Designing a minibinder for a Flavobacterium nucleoid-associated protein

The target is the nucleoid-associated protein SAMN05216269_10430 from Flavobacterium. Its site brings together helices near both ends of the chain and a loop rich in methionine and proline, with charged residues alongside.

Target sequence: MDLMGMMGKLKETQQKIEDTKKRLDTVLIDEQSTDGLLKVTLTANRKIKSITIDDTLLEDKDQLEDYLILTLNKAIEKATKTNEAELDAVAKMDMPMIPGMDNLFK

Starting binder, 85 residues: PSEEEKLAALKKEARETAKKIAGVLGEMAELNGGRMTERNKKILLSVQILALLADANDTVERHRKIVNFLKSVLKGAKKELAAAQ

Backbone model:
């Protein structure tokens, strides 16, 4: 691949990354408490879309707060993993392998 | 510093390191009659794409990994250039 072809590939990769960042705003991540009484939906860019609370959780404020903390943190972690995996996949499509790169994407 | 300040600093560092790598590879090309080897073309493209990836990421941990890798590439390139001079 010559330098002109390399520059074209870089421009294509830049566009793919930008398109993926925009698409991640529409990728939904669902999480719930272990018992299913609290459900949350985030985007893969970690924007909260919805929170659904079973009426039984409304009886104890401290319990609801604990459910929110645990479930939202779990959802944020899942969204972050999805976000990183999607961006890595797009970048790797056009990236030549060089020594040490495999460890970067594990 | 806040997480946003750390992130901005790491993004800048990734861009600057990528530019330094490109400069070193360019100097090596000048020593090689103005021709960049196929190996160094692959390094250049990969480094430039990693800089794009770093700019797109929004977590400090991911940026730190990318910056550390770019710094290792820069160190290797500088060593190779010094040996060629």
């Amino acid at each position: 691949m010559d330098l002109m072809g390399m520059m074209g590939k870089l421009k294509e990769t830049q566009q793919k990354i930008e398109d993926t960042k925009k698409r991640l705003d529409t990728v939904l991540i669902d999480e719930q408490s272990t018992d299913g009484l609290l459900k949350v939906t985030l985007t893969a860019n970690r924007k909260i879309k919805s929170i659904t609370i079973d009426d039984t959780l409304l009886e104890d404020k401290d319990q609801l707060e604990d459910y929110l903390i645990l479930t939202l943190n779990k959802a944020i972690e899942k969204a972050t993993k999805t976000n990183e995996a999607e961006l890595d996949a797009v970048a790797k499509m056009d990236m030549p392998m060089i020594p040490g790169m495999d460890n970067l994407f594990k | 510093p806040s997480e946003e300040e750390k992130l901005a600093a790491l993004k800048k560092e990734a861009r600057e390191t990528a530019k330094k790598i490109a400069g070193v590879l360019g100097e090596m090309a000048e020593l090689n009659g103005g021709r960049m080897t196929e190996r160094n073309k692959k390094i250049l493209l990969s480094v430039q794409i990693l800089a794009l990836l770093a700019d797109a990421n929004d977590t400090v941990e991911r940026h730190r990994k990318i910056v550390n890798f770019l710094k290792s590439v820069l160190k290797g390139a500088k060593k190779e250039l010094a040996a060629a001079q």

The binder meets this site with its second and third helices and the loop between them. Each variant is made from the best design so far, the incumbent, and compared with it; swaps always refer to the binder. Structures and outcomes alike come from comparing predicted complexes, and none is measured.

The first variant is Leu44Val + Leu50Phe. On the binder's second helix, Leu44 rests against target Met6, and Leu50 against target Met95 and Leu104. The variant ranks far lower. Val44 keeps its contact, while Phe50 adds target Met101 and Phe105. More contact need not mean a better fit: the rigid ring may crowd this patch, though valine, a poor helix former, could share the blame.

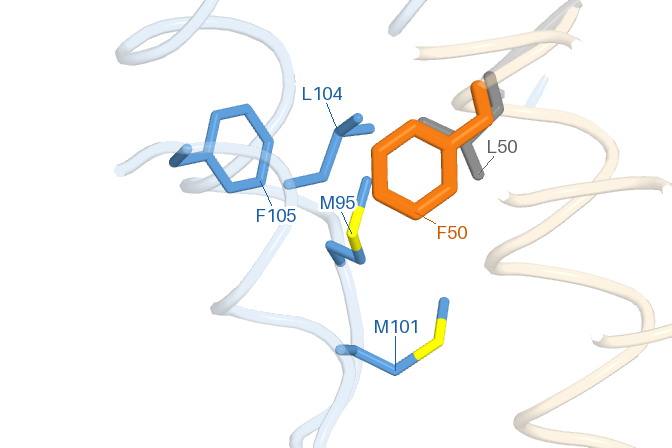
Leu50Phe beside target Met95, Met101, Leu104 and Phe105, with the old side chain gray, the new one orange and target residues blue. In every panel, a dashed line is a polar contact in that particular model; the text goes by what most predictions agree on, which may be fewer bonds.

Leu45Met + Arg62Lys alters both helices. Binder Leu45 touches target Met1, Met6 and Pro96, while Arg62, on the third helix, forms a salt bridge with target Asp88 and a hydrogen bond to the backbone of target Leu104. This pair ranks higher and becomes the incumbent. Met45 exchanges target Met1 for Lys9 and Leu10, and Lys62 keeps both of arginine's interactions while adding a salt bridge to target Glu84. Flexible methionine may settle better against the helix, or lysine may suit the neighboring acids; the effects cannot be separated.

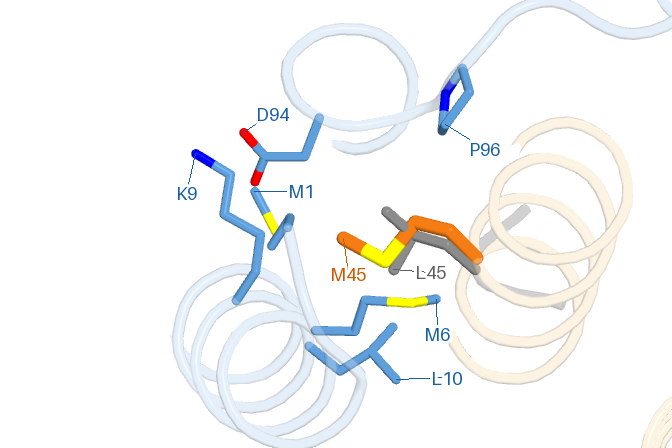
Leu45Met with target Met1, Met6, Lys9, Leu10 and Pro96.

In Lys42Gln + Ser46Ala, both old residues face the target loop. Lys42 lies against target Pro96, and Ser46 hydrogen bonds to that proline's backbone and touches target Ile98. The ranking is essentially unchanged, so the incumbent stays. Gln42 and Ala46 preserve the packing, and the lost hydrogen bond appears dispensable.

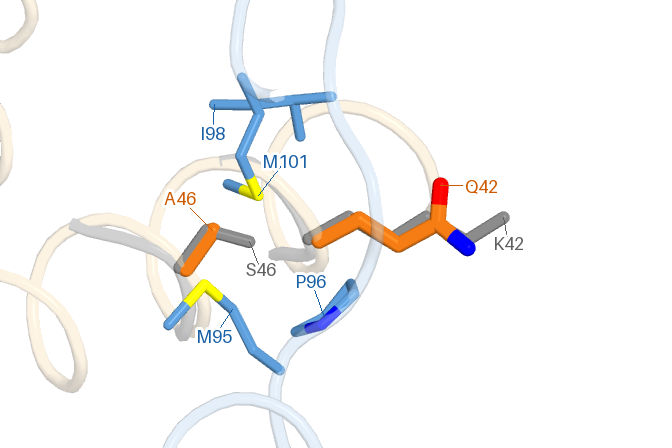
Lys42Gln + Ser46Ala near target Pro96 and Ile98.

Lys42Val + Phe69Lys changes the same lysine along with a third-helix ring that contacts target Ile98, Gly100, Met101 and Leu104. It ranks much lower. Val42 touches target Pro96 and Ile98, but Lys69 finds no lasting partner, and binder Ser46 loses its hold on the loop. The likely cause is replacing an aromatic ring with a charge beside a hydrophobic patch.

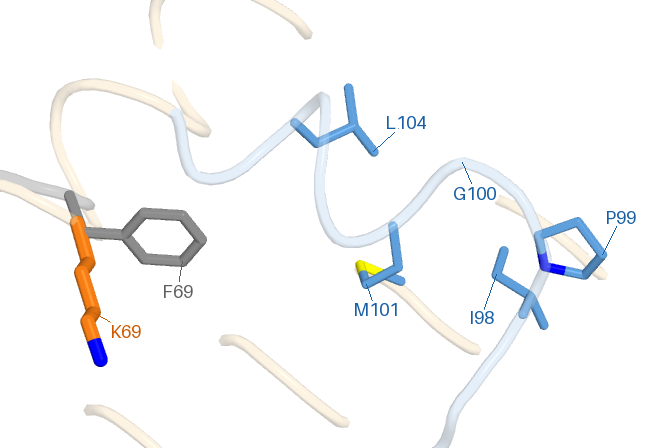
Phe69Lys with target Ile98, Gly100, Met101 and Leu104.

Next is Lys41Arg + Leu50Glu. On the second helix, Lys41 touches target Met6, and Leu50 meets target Met95 and Leu104. The result is a lower rank. Arg41 hydrogen bonds to the backbone of target Met1, while Glu50 leaves leucine's partners for a salt bridge with target Lys92, and binder Ser46 again loses its contacts. The new polar interactions probably fail to repay the lost hydrophobic packing.

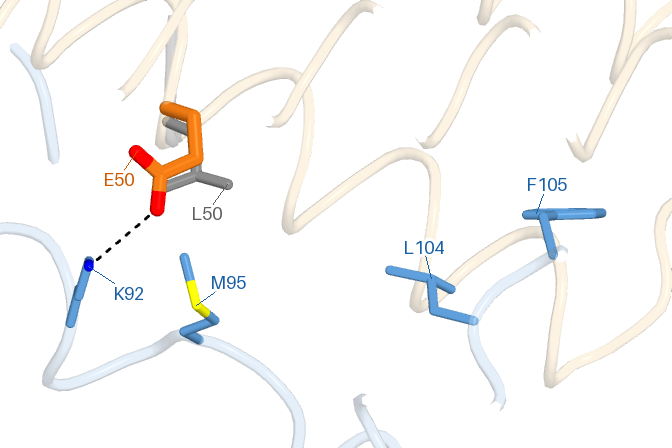
Leu50Glu with target Lys92, Met95 and Leu104.

Leu52Arg + Glu61Lys replaces a second-helix leucine lying against target Gln14 and a third-helix glutamate with no stable target contact. It ranks about level with the incumbent. Arg52 still meets Gln14, and Lys61 stays off the target. Arginine's long hydrocarbon stem can apparently stand in for leucine here.

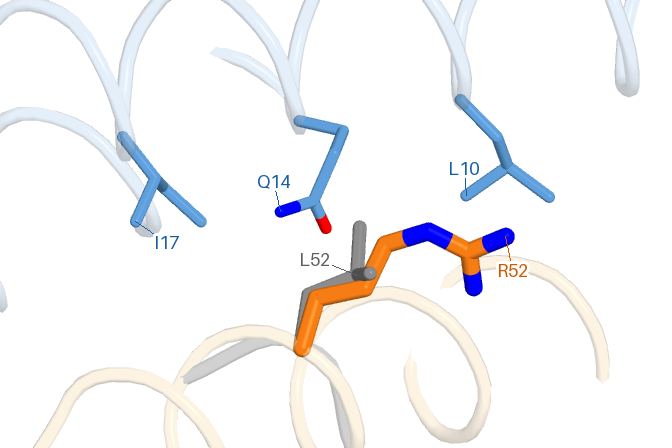
Leu52Arg beside target Leu10, Gln14 and Ile17.

In Asn57Trp + Lys65Ile, the binder's loop asparagine only grazes target Glu84 and Leu87, and its third-helix lysine brushes target Asn103 and Leu104. This variant ranks lower. Trp57 packs against and hydrogen bonds to target Asp88, and Ile65 meets target Leu104, but binder Lys62 loses its bond to the Leu104 backbone. The newcomers may disturb Lys62 by crowding its partners.

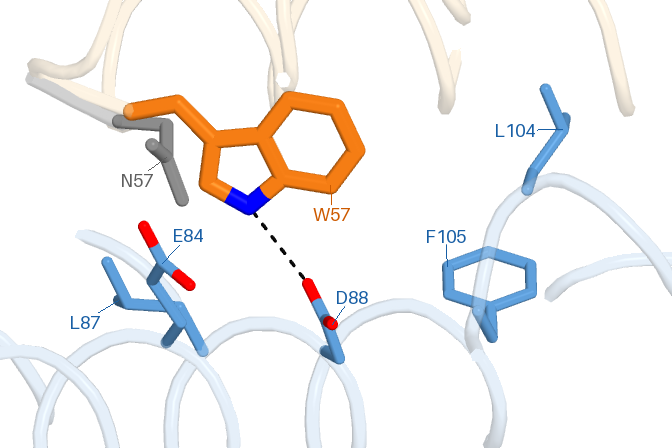
Asn57Trp with target Glu84, Leu87 and Asp88.

Met45Gly + Ala51Leu removes the side chain touching target Met6, Lys9, Leu10 and Pro96, and enlarges a second-helix residue with no regular target partner. The rank hardly moves. Gly45 just brushes Pro96 and Leu51 remains out of contact, while binder Leu52 and Ile66 pick up target Leu10 and Leu104, respectively. Those gains may compensate, and methionine's packing seems less essential than it looks.

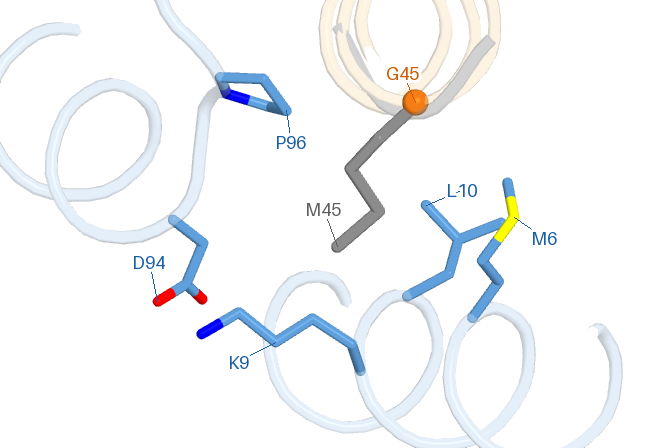
Met45Gly with target Met6, Lys9, Leu10 and Pro96.

Leu50Met + Leu52Ile changes the leucine against target Met95 and Leu104 and the one against target Gln14. It roughly ties with the incumbent. Both positions keep their partners, and Met50 adds target Met101. Methionine is both nonpolar and pliable, which may explain why this variant fares better than those with glutamate or phenylalanine there.

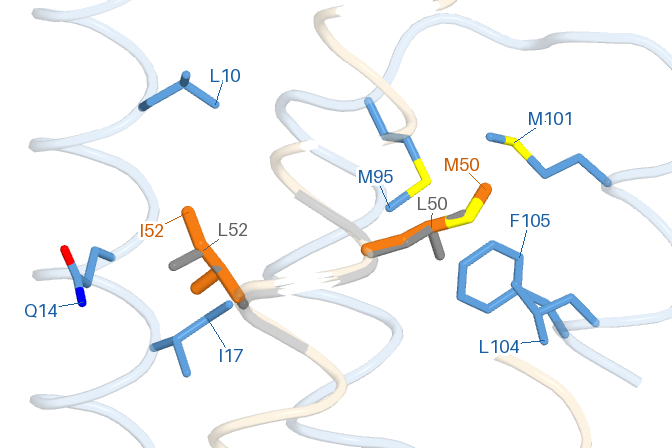
Leu50Met + Leu52Ile with target Gln14, Met95, Met101 and Leu104.

With Lys41Leu + Ser46Asn, the contacts in question are lysine's with target Met6 and serine's with target Pro96 and Ile98. The design ranks lower. Leu41 adds target Asp2, and Asn46 keeps the backbone hydrogen bond while reaching target Met95 and Met101. Binder Met45 trades target Leu10 for Met1. Since alanine is tolerated at position 46, a larger polar group may sit poorly among these nonpolar neighbors, although Leu41 could also contribute.

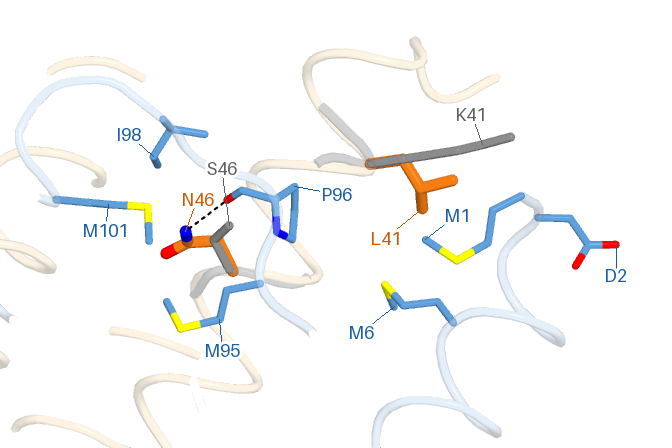
Lys41Leu + Ser46Asn with target Asp2, Met6, Met95, Pro96, Ile98 and Met101.

Lys41Arg + Leu53Ile changes the lysine beside target Met6 and a second-helix leucine nestled against target Leu87, Ala91 and Phe105. It comes in below the incumbent. Arg41 keeps Met6 and bonds to the backbone of target Met1, but Ile53 loses Leu87. Isoleucine branches closer to the backbone and may have the wrong shape. Both variants containing Arg41 rank lower, however, so that swap remains a suspect.

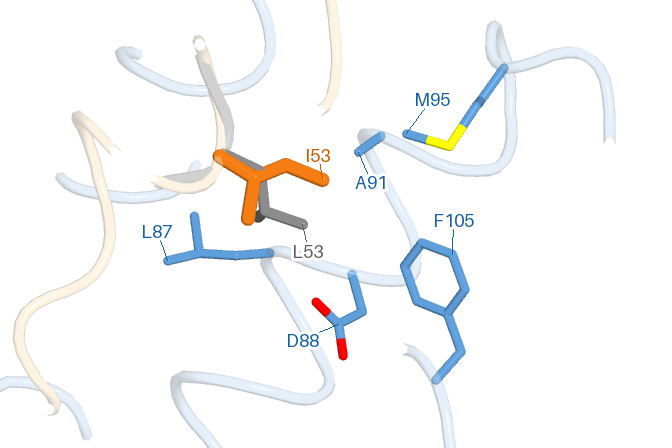
Leu53Ile with target Leu87, Ala91 and Phe105.

Lys65Gln + Ile66Phe alters third-helix neighbors that lightly touch target Leu104 and, for the lysine, Asn103. The pair ranks lower. Neither new residue holds a target contact. Elsewhere, binder Ser46 lets go of the loop and Leu44 loses target Met6, while binder Arg39 and Lys42 reach target Ile98. These distant changes suggest that the binder sits differently, perhaps to accommodate the ring.

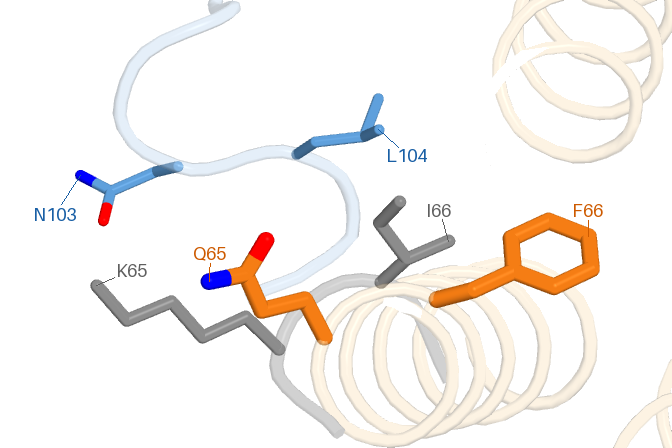
Lys65Gln + Ile66Phe near target Asn103 and Leu104.

Lys41Tyr + Lys42Glu replaces the lysines against target Met6 and Pro96, respectively. The ranking stays about the same. Tyr41 covers target Met1 as well as Met6, and Glu42 still touches Pro96 despite the reversed charge. Neither position seems to need a positive side chain.

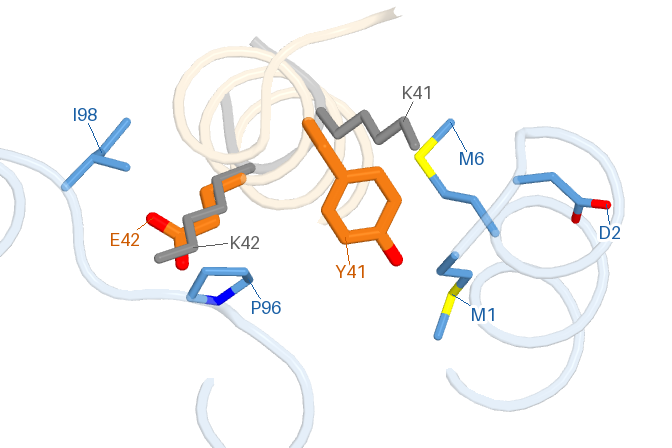
Lys41Tyr + Lys42Glu with target Met1, Met6 and Pro96.

Ile49Thr + Leu53Tyr acts on the middle of the interface. Binder Ile49 spans target Leu10, Thr13, Ala91, Asp94 and Met95, and Leu53, a helical turn away, meets target Leu87, Ala91 and Phe105. The rank falls sharply. Thr49 retains only Met95, while Tyr53 gives up Phe105 and hydrogen bonds to target Asp88. Small, polar threonine probably cannot bridge the two ends of the target chain, and tyrosine's bulk may add to the cost.

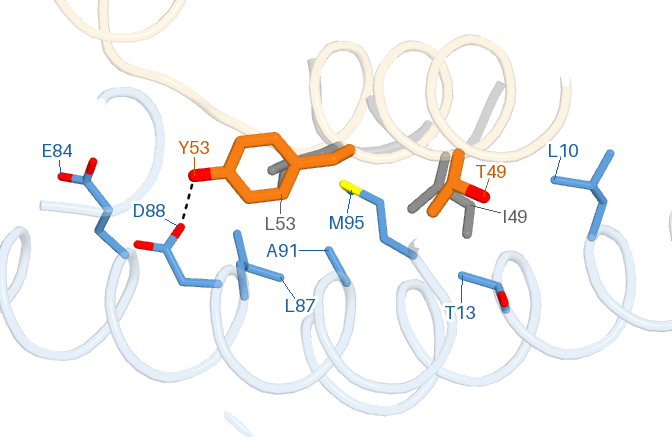
Ile49Thr + Leu53Tyr with target Leu10, Thr13, Leu87, Asp88, Ala91 and Met95.

Met36Leu + Phe69Ile changes a binder loop residue with no persistent target contact and the ring against target Ile98, Gly100, Met101 and Leu104. This combination ranks lower. Leu36 stays off the target, and Ile69 reaches only Met101. Hydrophobicity alone seems insufficient at position 69, where the breadth of the ring probably matters.

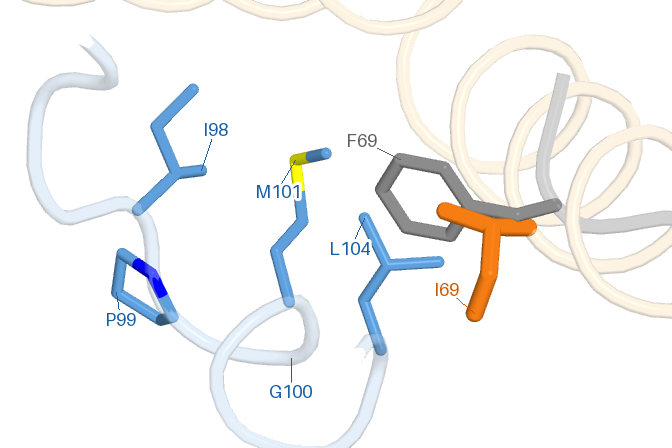
Phe69Ile with target Ile98, Gly100, Met101 and Leu104.

Leu52Arg + His63Val revisits the leucine against target Gln14, now with a third-helix histidine that has no settled target contact. It ranks higher and takes over as incumbent. Arg52 touches target Leu10 as well as Gln14, while Val63 remains off the interface. Target Glu84 trades its salt bridge with binder Lys62 for a hydrogen bond with binder Thr59, but that also happens in level and lower-ranked variants. The contacts do not fully explain the gain. Because Arg52 only ties when paired with Lys61, Val63 may help from within the binder, or Lys61 may have masked a benefit.

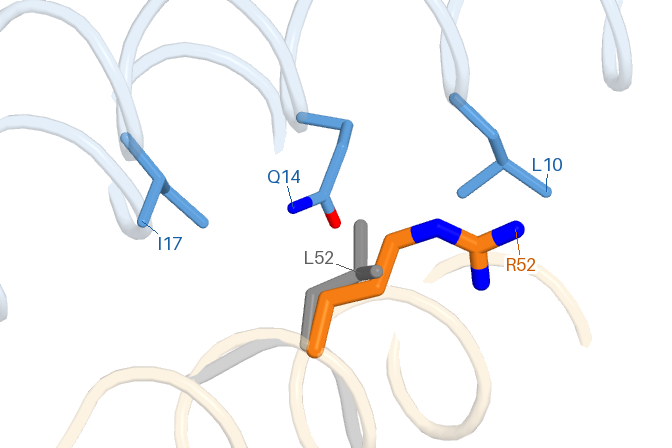
Leu52Arg with target Leu10, Gln14 and Ile17.

The best design overall carries Leu45Met + Leu52Arg + Arg62Lys + His63Val. It ranks far higher than the start, and its interface is predicted with confidence.

Final binder sequence: PSEEEKLAALKKEARETAKKIAGVLGEMAELNGGRMTERNKKILMSVQILARLADANDTVEKVRKIVNFLKSVLKGAKKELAAAQ

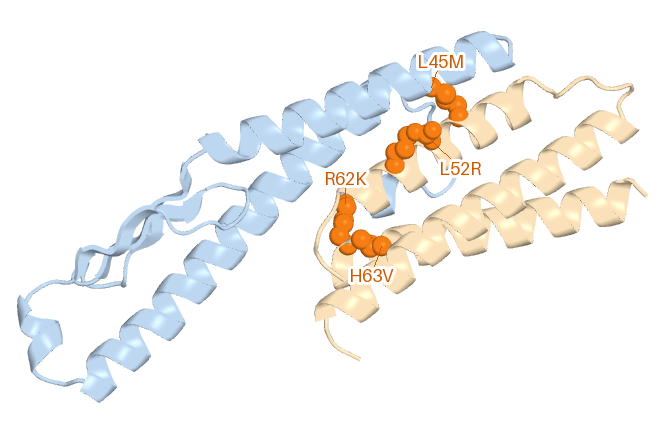
The whole final complex, with the target pale blue, the binder pale orange and side chains that differ from the start as orange spheres.

Against this target, the predictions favor a closely fitted hydrophobic center, although paired swaps make each assignment an inference. On the binder, that means isoleucine at 49 to span target Thr13, Ala91 and Met95, leucine or methionine at 50 against target Met95 and Leu104, leucine at 53 to reach target Leu87 and Phe105, and phenylalanine at 69 against the target stretch from Ile98 to Leu104. They also favor a small residue at 46. At the polar edge, the best design pairs binder Lys62 with target Asp88, binder Thr59 with target Glu84, and binder Asp58 with target Arg46.

Binder positions 42, 45 and 52 accept varied chemistry, with the top rank going to Met45 and Arg52 alongside Val63. The predictions disfavor charged or polar replacements in the hydrophobic center, loss of the ring at 69, and bulky rings at 50, 53, 57 or 66, even when they bring new contacts.